Study questions: a nanobody against a PaaI family thioesterase

The target is a PaaI family thioesterase from Coriobacteriia, and the sequence shown may be one domain of it. Enzymes of this family cleave thioester bonds, typically in acyl-CoA molecules. The binder is a nanobody of 119 residues. Every structure and every outcome below comes from a structure prediction model; no assay has measured any of it.

Target sequence: MREDATLEEVQKKFANDHFASDVVGVRIVEASKGHAICELDVEDRLRNEKGGIMGGAIFTLADFAIVAASAIGQEASVSVNINIEFMSATKGDKLIAEASVDKEGRHLAFYNCFVKDSLGRPIARVTATVMHVA
Starting binder: QVQLQESGGGLVQSGGSLRLSCAASRNKVKFNNMGWYRQAPGNQRELVASINKLGYPSYVDSVKGRFTISRDIAENTVYLQMNSLNPEDTAVYYCKGISPEGYEFDTYWGKGTQVTVSS

Predicted starting complex, target first:
Amino acid sequence: MREDATLEEVQKKFANDHFASDVVGVRIVEASKGHAICELDVEDRLRNEKGGIMGGAIFTLADFAIVAASAIGQEASVSVNINIEFMSATKGDKLIAEASVDKEGRHLAFYNCFVKDSLGRPIARVTATVMHVA
Amino acid sequence: QVQLQESGGGLVQSGGSLRLSCAASRNKVKFNNMGWYRQAPGNQRELVASINKLGYPSYVDSVKGRFTISRDIAENTVYLQMNSLNPEDTAVYYCKGISPEGYEFDTYWGKGTQVTVSS
Repeated sequence: MREDATLEEVQKKFANDHFASDVVGVRIVEASKGHAICELDVEDRLRNEKGGIMGGAIFTLADFAIVAASAIGQEASVSVNINIEFMSATKGDKLIAEASVDKEGRHLAFYNCFVKDSLGRPIARVTATVMHVA
Repeated sequence: QVQLQESGGGLVQSGGSLRLSCAASRNKVKFNNMGWYRQAPGNQRELVASINKLGYPSYVDSVKGRFTISRDIAENTVYLQMNSLNPEDTAVYYCKGISPEGYEFDTYWGKGTQVTVSS
């Protein structure tokens, strides 16, 4: 994706990720090279049998933010490692993920992603290693 | 508490230059992303340029080649060098900072600085 891709271009490209965009419902609200913010509305269909938000939905939100941030200015990339730590239960009506690059190399990039809810609760922290395959 | 303060706005003739600065109230705080936005009368606030934690800049098409965003990591300051200004660049310019280190994940805005480009 071009280094100078606009938010609209990023949103259009990743709308084709139907699992994240349509099934889970993740939206990209900011995206630039090495940085992205995504949001996910809290809905009952995302809850597990105990009433908490499924870890997989939180993971998908964070992964989508990392993918959006790491795709800008790169021809092709794949995530080779993603680690997530769930810190608190979600209480707010929205989850917000921010992905930020920590280091950019020719072949590998290292990202962090922090997830909070709309009440400011720290929901999850994520680290990822992204490989540039082109 | 982090506060952002813009400076460097003003009145300039078409073809002229201005340098905007935005300083954070705490010099030790690194932002994951910083940027400049602008709002002309009757328009929505729009991105102009941003710069990530590693110093990679991003620009909208209308300012490429004319504007340069940079940051001084030691002073925790972001700059916007604006060259070849034209009347369409007239707007209030806002500094934005995202997720200062050591603070809650949040977005911070400056109060804005007026840039006016006359014919």

Residues are numbered sequentially along each chain shown, not by an antibody scheme. The starting nanobody sits mainly on target strands, with loop residues at the edge. The site mixes acids (Glu30, Glu98, Asp102) with greasy patches (Ile37, Ile96, Val101) and a few basic residues (Lys33, Lys116). In the starting model, the binder's Lys96 forms a salt bridge with Glu30, its Asn32 hydrogen-bonds to Glu98, and its Phe105 covers Ile96, Ala97, Glu98 and Lys116. Each trial changes the running best, which at first is this starting design.

Q: Trial 1 makes two changes in CDR2 of the binder, Leu54 to Gly and Tyr59 to Ser. Leu54 rests against the target's Val101, Asp102 and Lys103, while Tyr59 only grazes Asp4. Tell me whether this pair affects how the binder binds the target.
A: It doesn't appear to: predicted binding is about the same, and the running best stays. Gly54 has no steady contact, and Ser59 pairs backbone to backbone with Leu7. The whole pose shifts. Asn32 loses its packing on Glu98 and Ser100, and Lys53 loses its salt bridge with Asp102, but Asn33, Tyr37 and Leu47 all reach Glu30. Those gains may offset the losses.

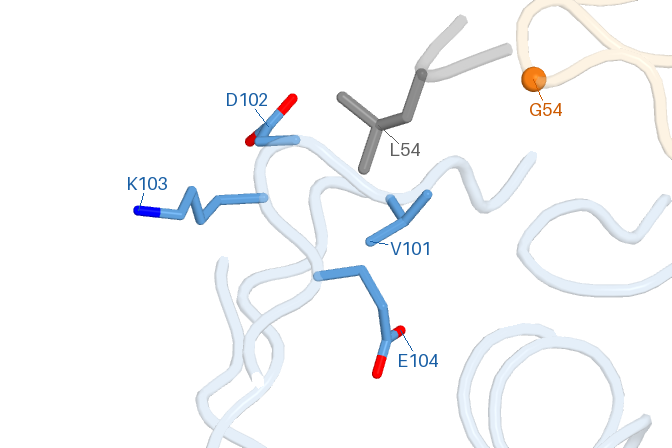
Close-up of Leu54 to Gly, with the old side chain in gray, the new residue in orange and the target's Val101, Asp102, Lys103 and Glu104 in blue. Throughout, dashed lines are the polar contacts of just the one model drawn; the text goes by what most predictions agree on, which may be fewer bonds.

Q: Trial 2 changes Asn32 to Tyr in CDR1 and Ser99 to Thr in CDR3. Asn32 hydrogen-bonds to Glu98 and also touches Ser100; Ser99 just brushes Glu98. How does this variant stack up against the running best on binding?
A: Far behind it, by prediction, so the running best stays. The model is too unsure of the new complex for its contacts to be read. One plausible reason is that the larger Tyr does not fit where the compact Asn meets Glu98, though the two changes are not separated.

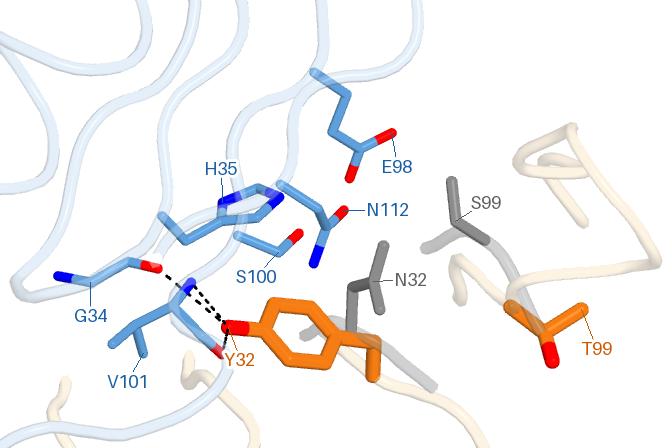
Close-up of Asn32 to Tyr and Ser99 to Thr, with the target's Gly34, His35, Glu98, Ser100, Val101 and Asn112.

Q: Trial 3 makes a single change in CDR2, Tyr56 to Arg. The Tyr lies against the target's Lys33 and Glu104. Does the change make this binder stickier to the target?
A: No, less sticky, according to the prediction, and the running best stays. No trustworthy placement emerges for Arg56. The likely problem is charge: Arg brings a positive group close to the positive Lys33, and the aromatic ring is gone.

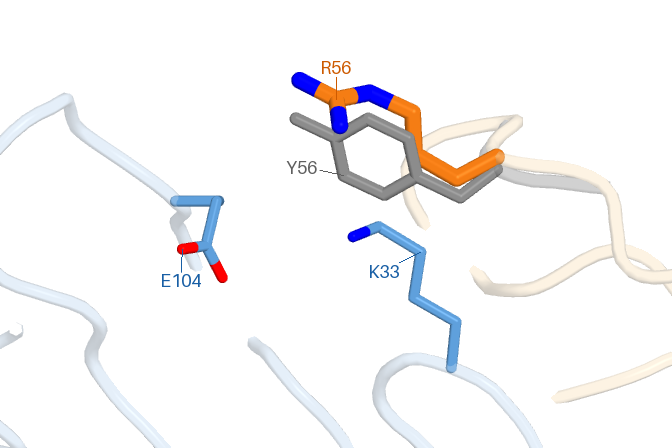
Close-up of Tyr56 to Arg, with the target's Lys33 and Glu104.

Q: Trial 4 changes Asn33 to Gly in CDR1 and Ser99 to Ala in CDR3. Asn33 rests on His35, and Ser99 brushes Glu98. Is the pair likely to strengthen binding?
A: No, it probably weakens it, and by a large margin in the prediction. The running best stays. The modelled pose is too uncertain to show what replaces the old contacts, and those contacts look too modest to explain so big a drop.

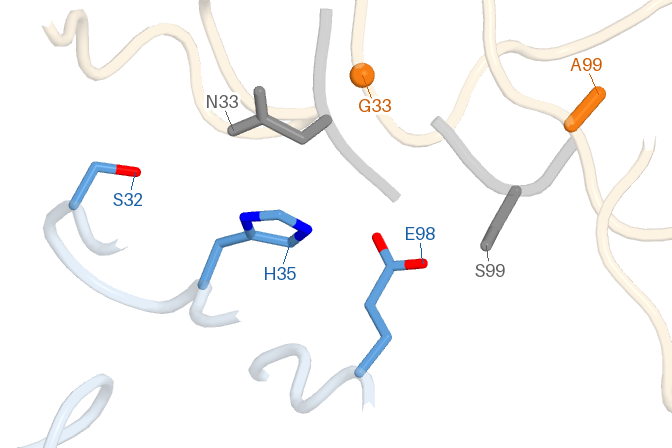
Close-up of Asn33 to Gly and Ser99 to Ala, with the target's Ser32, His35 and Glu98.

Q: Trial 5 changes Ser50 to Asn in CDR2 and the binder's Glu104 to Thr in CDR3. Ser50 grazes the target's Ser32, and the binder's Glu104 holds no steady contact. Is this variant a stronger or weaker binder than the running best?
A: Much stronger, as predicted, and both changes are carried forward. Asn50 now hydrogen-bonds to Ser32. Thr104 lightly meets Phe114, Lys116, Gly120 and Pro122, while Pro100 and Tyr103 settle on Phe114 and Tyr103 hydrogen-bonds to Arg125. Perhaps losing an unpaired charge lets CDR3 sit closer to this partly greasy patch, but the trial cannot divide the credit.

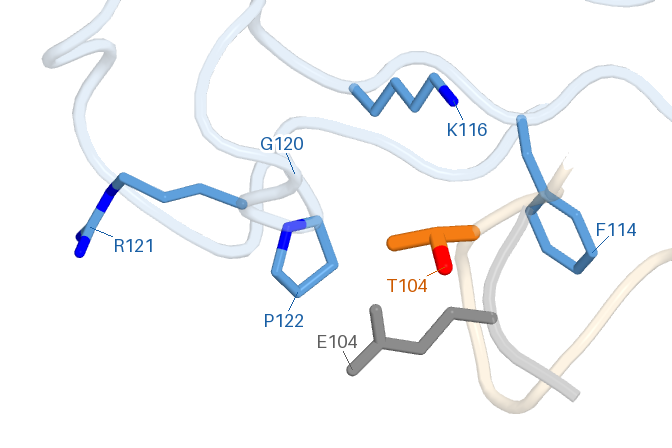
Close-up of Glu104 to Thr, the old binder laid onto the new pose, with the target's Phe114, Lys116, Gly120, Arg121 and Pro122.

Q: Trial 6 changes Ile98 to Ser in CDR3. In the running best, Ile98 lies against the target's Glu98. Tell me whether this change affects how the binder binds the target.
A: It seems to: predicted binding improves, and Ser98 is carried forward. Ser98 hydrogen-bonds to Glu98, Asn33 and Tyr37 hydrogen-bond to Glu30, and Leu47 packs there too. In exchange, Asn50 loses its bond to Ser32 and Lys53 its salt bridge with Asp102. A small polar side chain probably suits an acid better than a greasy one.

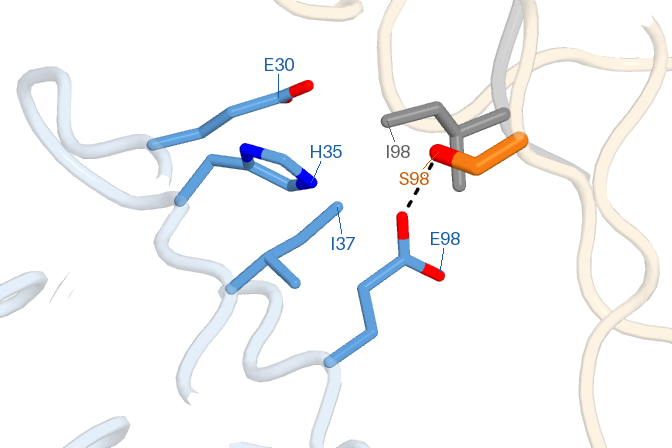
Close-up of Ile98 to Ser, with the target's Glu30, His35, Ile37 and Glu98.

Q: Trial 7 changes Asn50 to Thr in CDR2 and Tyr103 to Asp in CDR3. Asn50 grazes Glu30 and Ser32, and Tyr103 lies against Met87 and Arg125. How does this variant stack up against the running best on binding?
A: Far behind it in the prediction; the running best stays. Asp103 forms a salt bridge with Arg125 and still touches Met87, and Lys53 regains Asp102. But Asn33 and Leu47 let go of Glu30, and Asn52 loses its bond to Ser32. The new salt bridges seem not to repay what is lost.

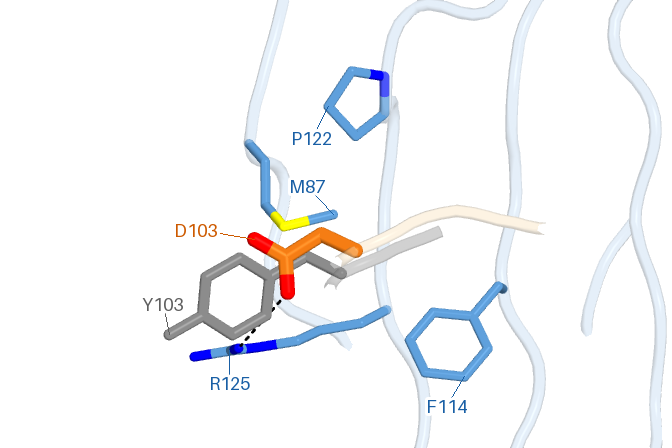
Close-up of Tyr103 to Asp, with the target's Met87, Phe114, Pro122 and Arg125.

Q: Trial 8 makes three changes: Asn33 to Tyr in CDR1, and Thr104 to Glu and Thr107 to Ile in CDR3. Asn33 hydrogen-bonds to Glu30 and rests on His35, Thr104 leans on Pro122, and Thr107 hydrogen-bonds to Lys116. Does the trio make this binder stickier to the target?
A: No, far less sticky, the model predicts, and the running best stays. The new contacts cannot be read with any confidence. Ile107 cannot make a side-chain hydrogen bond to Lys116, which may be part of the cost, but the three changes are not told apart.

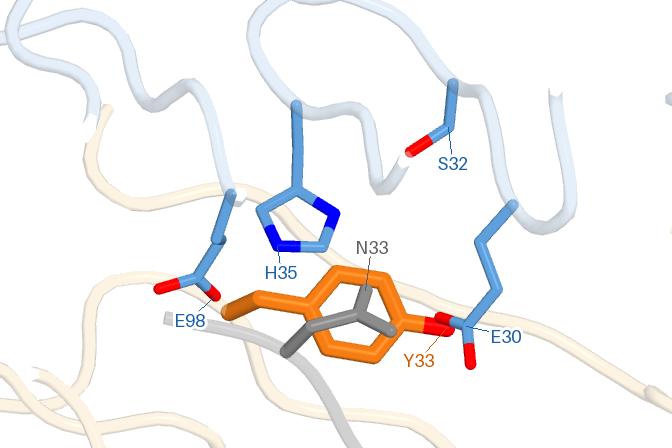
Close-up of Asn33 to Tyr, with the target's Glu30, Ser32, His35 and Glu98.

Q: Trial 9 changes Asn33 to Leu in CDR1 and Tyr103 to Phe in CDR3. Asn33 bonds to Glu30 and touches His35; Tyr103 lies against Met87 and Arg125. Is the pair likely to strengthen binding?
A: No, it probably weakens it severely, so the running best stays. Phe103 keeps both of its predecessor's contacts, and Leu33 still meets His35. Around Glu30, though, the bond from residue 33 goes, and so do the contacts from Tyr37 and Leu47. A bulky, greasy residue 33 may disturb this acidic spot.

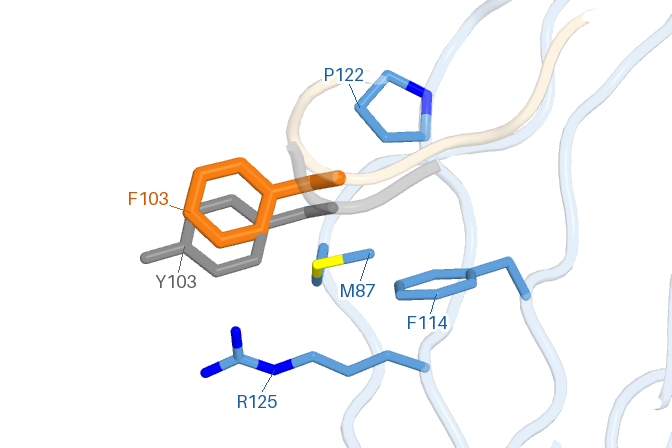
Close-up of Tyr103 to Phe, with the target's Met87, Phe114, Pro122 and Arg125.

Q: Trial 10 changes Asn32 to Thr in CDR1, Leu54 to Val in CDR2 and Lys96 to Arg in CDR3. Asn32 hydrogen-bonds to Glu98, Leu54 rests on Val101, and Lys96 holds a salt bridge with Glu30. Is this variant a stronger or weaker binder than the running best?
A: Much weaker, by prediction; the running best stays. The pose is too doubtful to interpret. Arg keeps the positive charge, so charge alone does not explain the loss, and nothing here isolates a culprit.

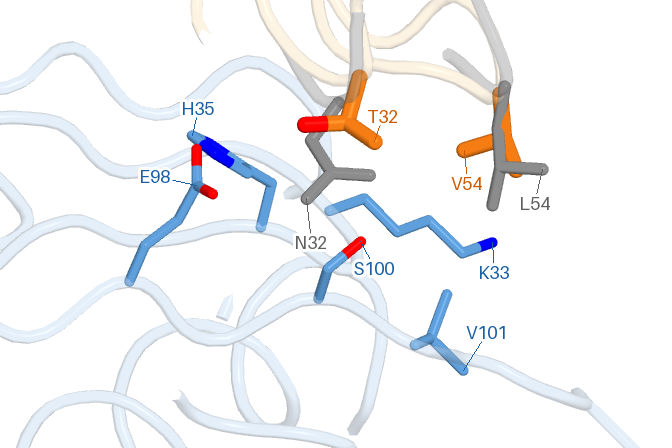
Close-up of Leu54 to Val and Asn32 to Thr, the variant laid onto the earlier design's pose, with the target's Lys33, His35, Glu98, Ser100 and Val101.

Q: Trial 11 changes Tyr56 to Arg in CDR2, and Gly102 to Leu and Phe105 to Ile in CDR3. Tyr56 lies on Glu3 and Lys33, and Gly102 grazes Phe114. Phe105 covers Ile96, Ala97, Glu98, Phe114 and Lys116, and its backbone hydrogen-bonds to Lys116. Tell me whether this trio affects how the binder binds the target.
A: It seems to: predicted binding weakens greatly, and the running best stays. The model finds no dependable arrangement. Ile105 lacks the broad aromatic ring that covers so much of the target, a likely contributor, and Tyr56 to Arg already looks harmful alone in trial 3.

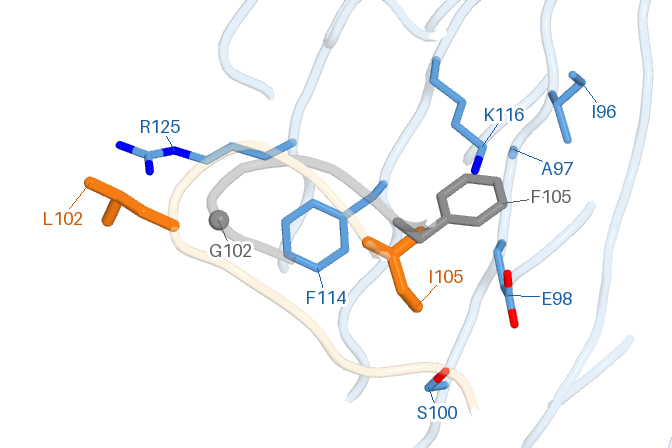
Close-up of Phe105 to Ile and Gly102 to Leu, with the target's Ile96, Ala97, Glu98, Ser100, Phe114, Lys116 and Arg125.

Q: Trial 12 makes two changes in CDR2, Asn52 to Tyr and Ser58 to Ile. Asn52 hydrogen-bonds to Ser32 and to the backbone of Lys33, and touches His35. Ser58 hydrogen-bonds to the backbone of Ala31 and rests on Ser32. How does this variant stack up against the running best on binding?
A: A long way behind it, the prediction says, so the running best stays. The new contacts are too uncertain to describe. Ile has no polar group in its side chain, so the bond from Ser58 must be lost; Tyr52 may add to the harm.

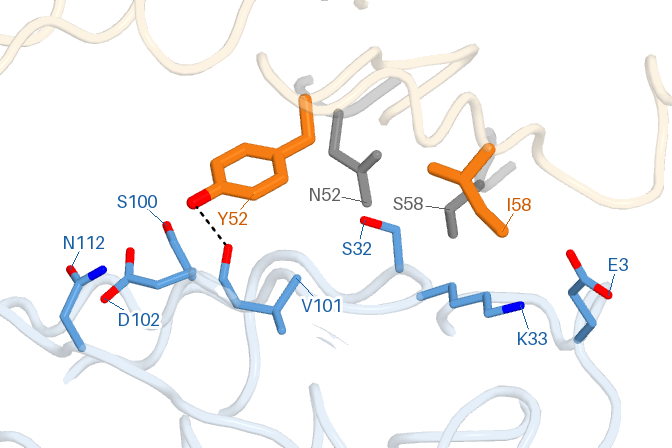
Close-up of Asn52 to Tyr and Ser58 to Ile, with the target's Glu3, Ser32, Lys33, Ser100, Val101, Asp102 and Asn112.

Q: Trial 13 changes Leu54 to Met in CDR2 and Phe105 to Leu in CDR3. Leu54 rests on Val101, and Phe105 has the broad contacts described in trial 11. Does the pair make this binder stickier to the target?
A: No, far less sticky in the model's estimate, and the running best stays. Met54 only skims Val101, Asp102 and the target's Glu104. Leu105 keeps the backbone bond to Lys116 but touches just Glu98 and Phe114. The pose shifts, and the bonds from Asn32 to Glu98, Asn33 to Glu30 and Asn52 to Ser32 disappear. Leu probably covers less surface than the aromatic ring.

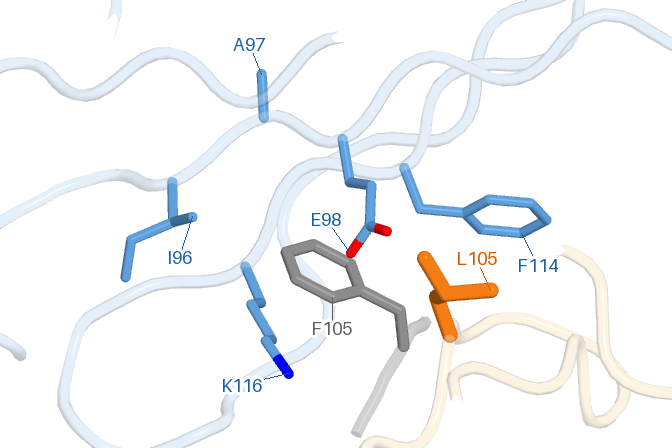
Close-up of Phe105 to Leu, with the target's Ile96, Ala97, Glu98, Phe114 and Lys116.

Q: Trial 14 changes Asn33 to Gly in CDR1, and Ser98 to Thr and Tyr103 to Phe in CDR3. Asn33 bonds to Glu30 and touches His35, Ser98 bonds to Glu98, and Tyr103 lies on Met87 and Arg125. Is the trio likely to strengthen binding?
A: Yes, likely: the prediction is better, and all three changes are carried forward. Thr98 and Phe103 keep the contacts of the residues they replace. Gly33 merely skims His35 and Glu98, while Asn50 now packs against Glu30 and Asp61 against Thr6. Gly may leave room beside Glu30, but the gain belongs to the set.

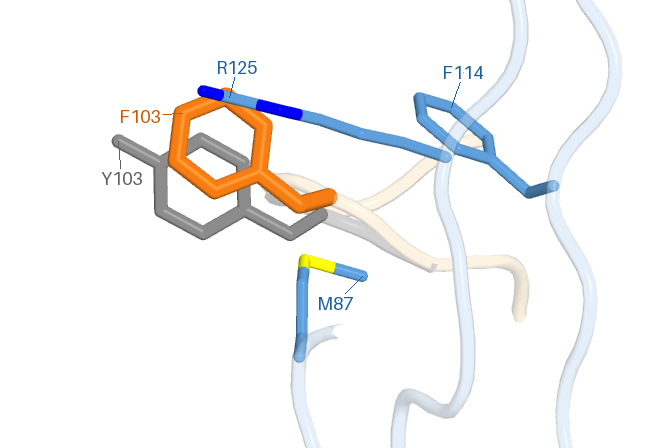
Close-up of Tyr103 to Phe, with the target's Met87, Phe114 and Arg125.

Q: Trial 15 makes one change in CDR2, Ser58 to Arg. Ser58 hydrogen-bonds to the backbone of Ala31 and rests on Ser32. Is this variant a stronger or weaker binder than the running best?
A: Much weaker, as modelled, and the running best stays. No reliable pose shows where Arg58 goes. The long, charged side chain is probably too big for a place that a small Ser fills.

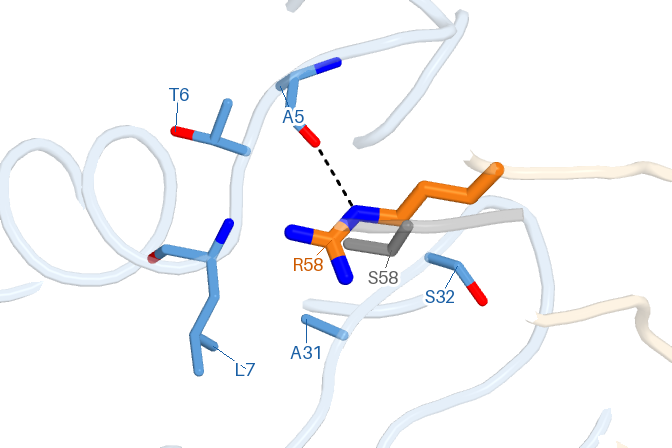
Close-up of Ser58 to Arg, with the target's Ala5, Thr6, Leu7, Ala31 and Ser32.

Q: Trial 16 changes Gly33 to Phe in CDR1 and Phe103 to Tyr in CDR3. Gly33 skims His35 and Glu98; Phe103 lies on Met87 and Arg125. Tell me whether this pair affects how the binder binds the target.
A: It seems to: predicted binding weakens sharply, and the running best stays. Phe33 packs against His35, and Tyr103 adds Phe114 to its contacts. Lys53 regains Asp102 and Asn50 bonds to Ser32, yet Tyr37 loses Glu30 and Leu47 loses Leu7. Bulk at position 33 may be what displaces them.

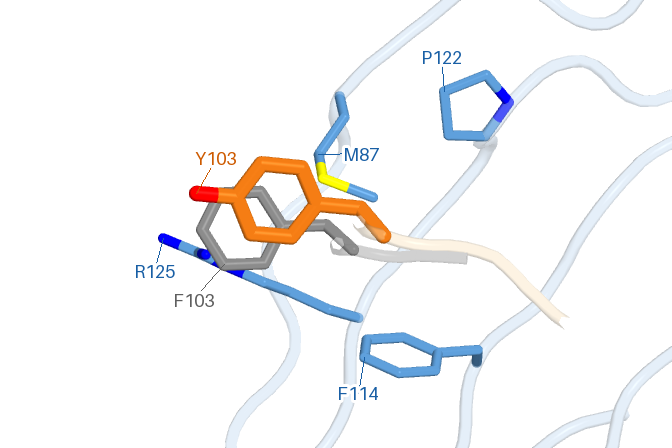
Close-up of Phe103 to Tyr, with the target's Met87, Phe114, Pro122 and Arg125.

Q: Trial 17 changes Gly33 to Leu in CDR1, Asn50 to Ser in CDR2 and Asp106 to Tyr in CDR3. Gly33 skims His35 and Glu98, Asn50 packs against Glu30, and Asp106 grazes Lys116. How does this variant stack up against the running best on binding?
A: Far behind it, by prediction; the running best stays. Leu33 gains His35, but Ser50 only grazes Ser32 and Tyr106 touches nothing steadily. Tyr37 again loses Glu30, and Leu47 loses Leu7. Bulk at position 33 is again a plausible cause, though not an isolated one.

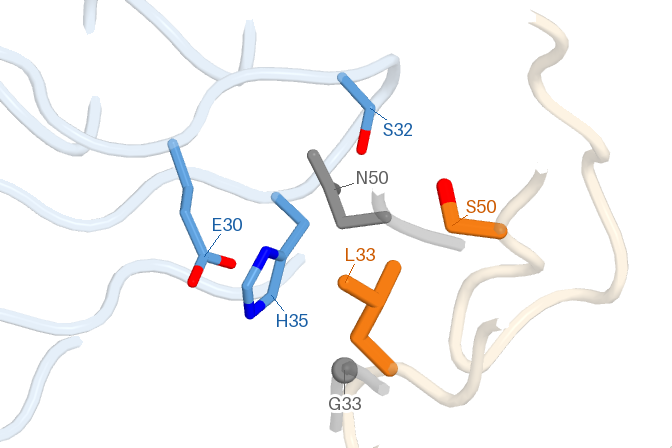
Close-up of Gly33 to Leu and Asn50 to Ser, with the target's Glu30, Ser32 and His35.

The overall best is the variant from trial 14, predicted to bind far better than the starting design. It carries Gly33, Asn50, Thr98, Phe103 and Thr104.

Final binder: QVQLQESGGGLVQSGGSLRLSCAASRNKVKFNGMGWYRQAPGNQRELVANINKLGYPSYVDSVKGRFTISRDIAENTVYLQMNSLNPEDTAVYYCKGTSPEGFTFDTYWGKGTQVTVSS

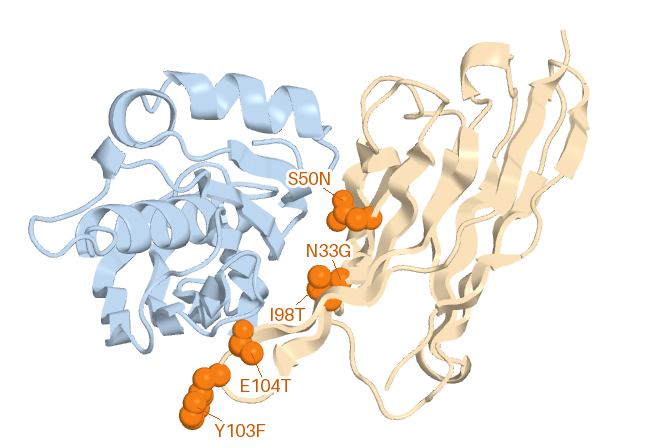
The whole final complex, with the target in pale blue, the binder in pale orange and the side chains that differ from the start as orange spheres.

Q: What does this target want from a binder?
A: The predictions favor small polar side chains along the strands. Asn32 and a small hydroxyl residue at 98 serve Glu98, while Asn52 and Ser58 bond around Ala31, Ser32 and Lys33. Ser58 tolerates little: Arg alone does great predicted harm, and Ile appears in a losing pair. Asn50 is in the best design, and Thr and Ser there appear only in losing sets.

Glu30 deserves care. Lys96 pairs with it, and Tyr37 and Leu47 gather round it. Position 33 should stay slim, since Tyr, Phe and Leu all fall in losing sets. Gly33 is no remedy by itself: it belongs to one losing pair and one winning trio.

Aromatic rings are favored at 56, 103 and 105, where Phe105 covers the most surface. Arg56 is best avoided near Lys33. At 104, a small neutral Thr looks preferable to Glu, though each test there comes with other changes. Position 54 seems less critical, as Gly there, paired with another change, comes out level.

Finally, an added contact is not always a gain. The salt bridge from Lys53 to Asp102 returns in several losing variants and is absent from the best one, so the predictions favor keeping the whole network over winning any single bond.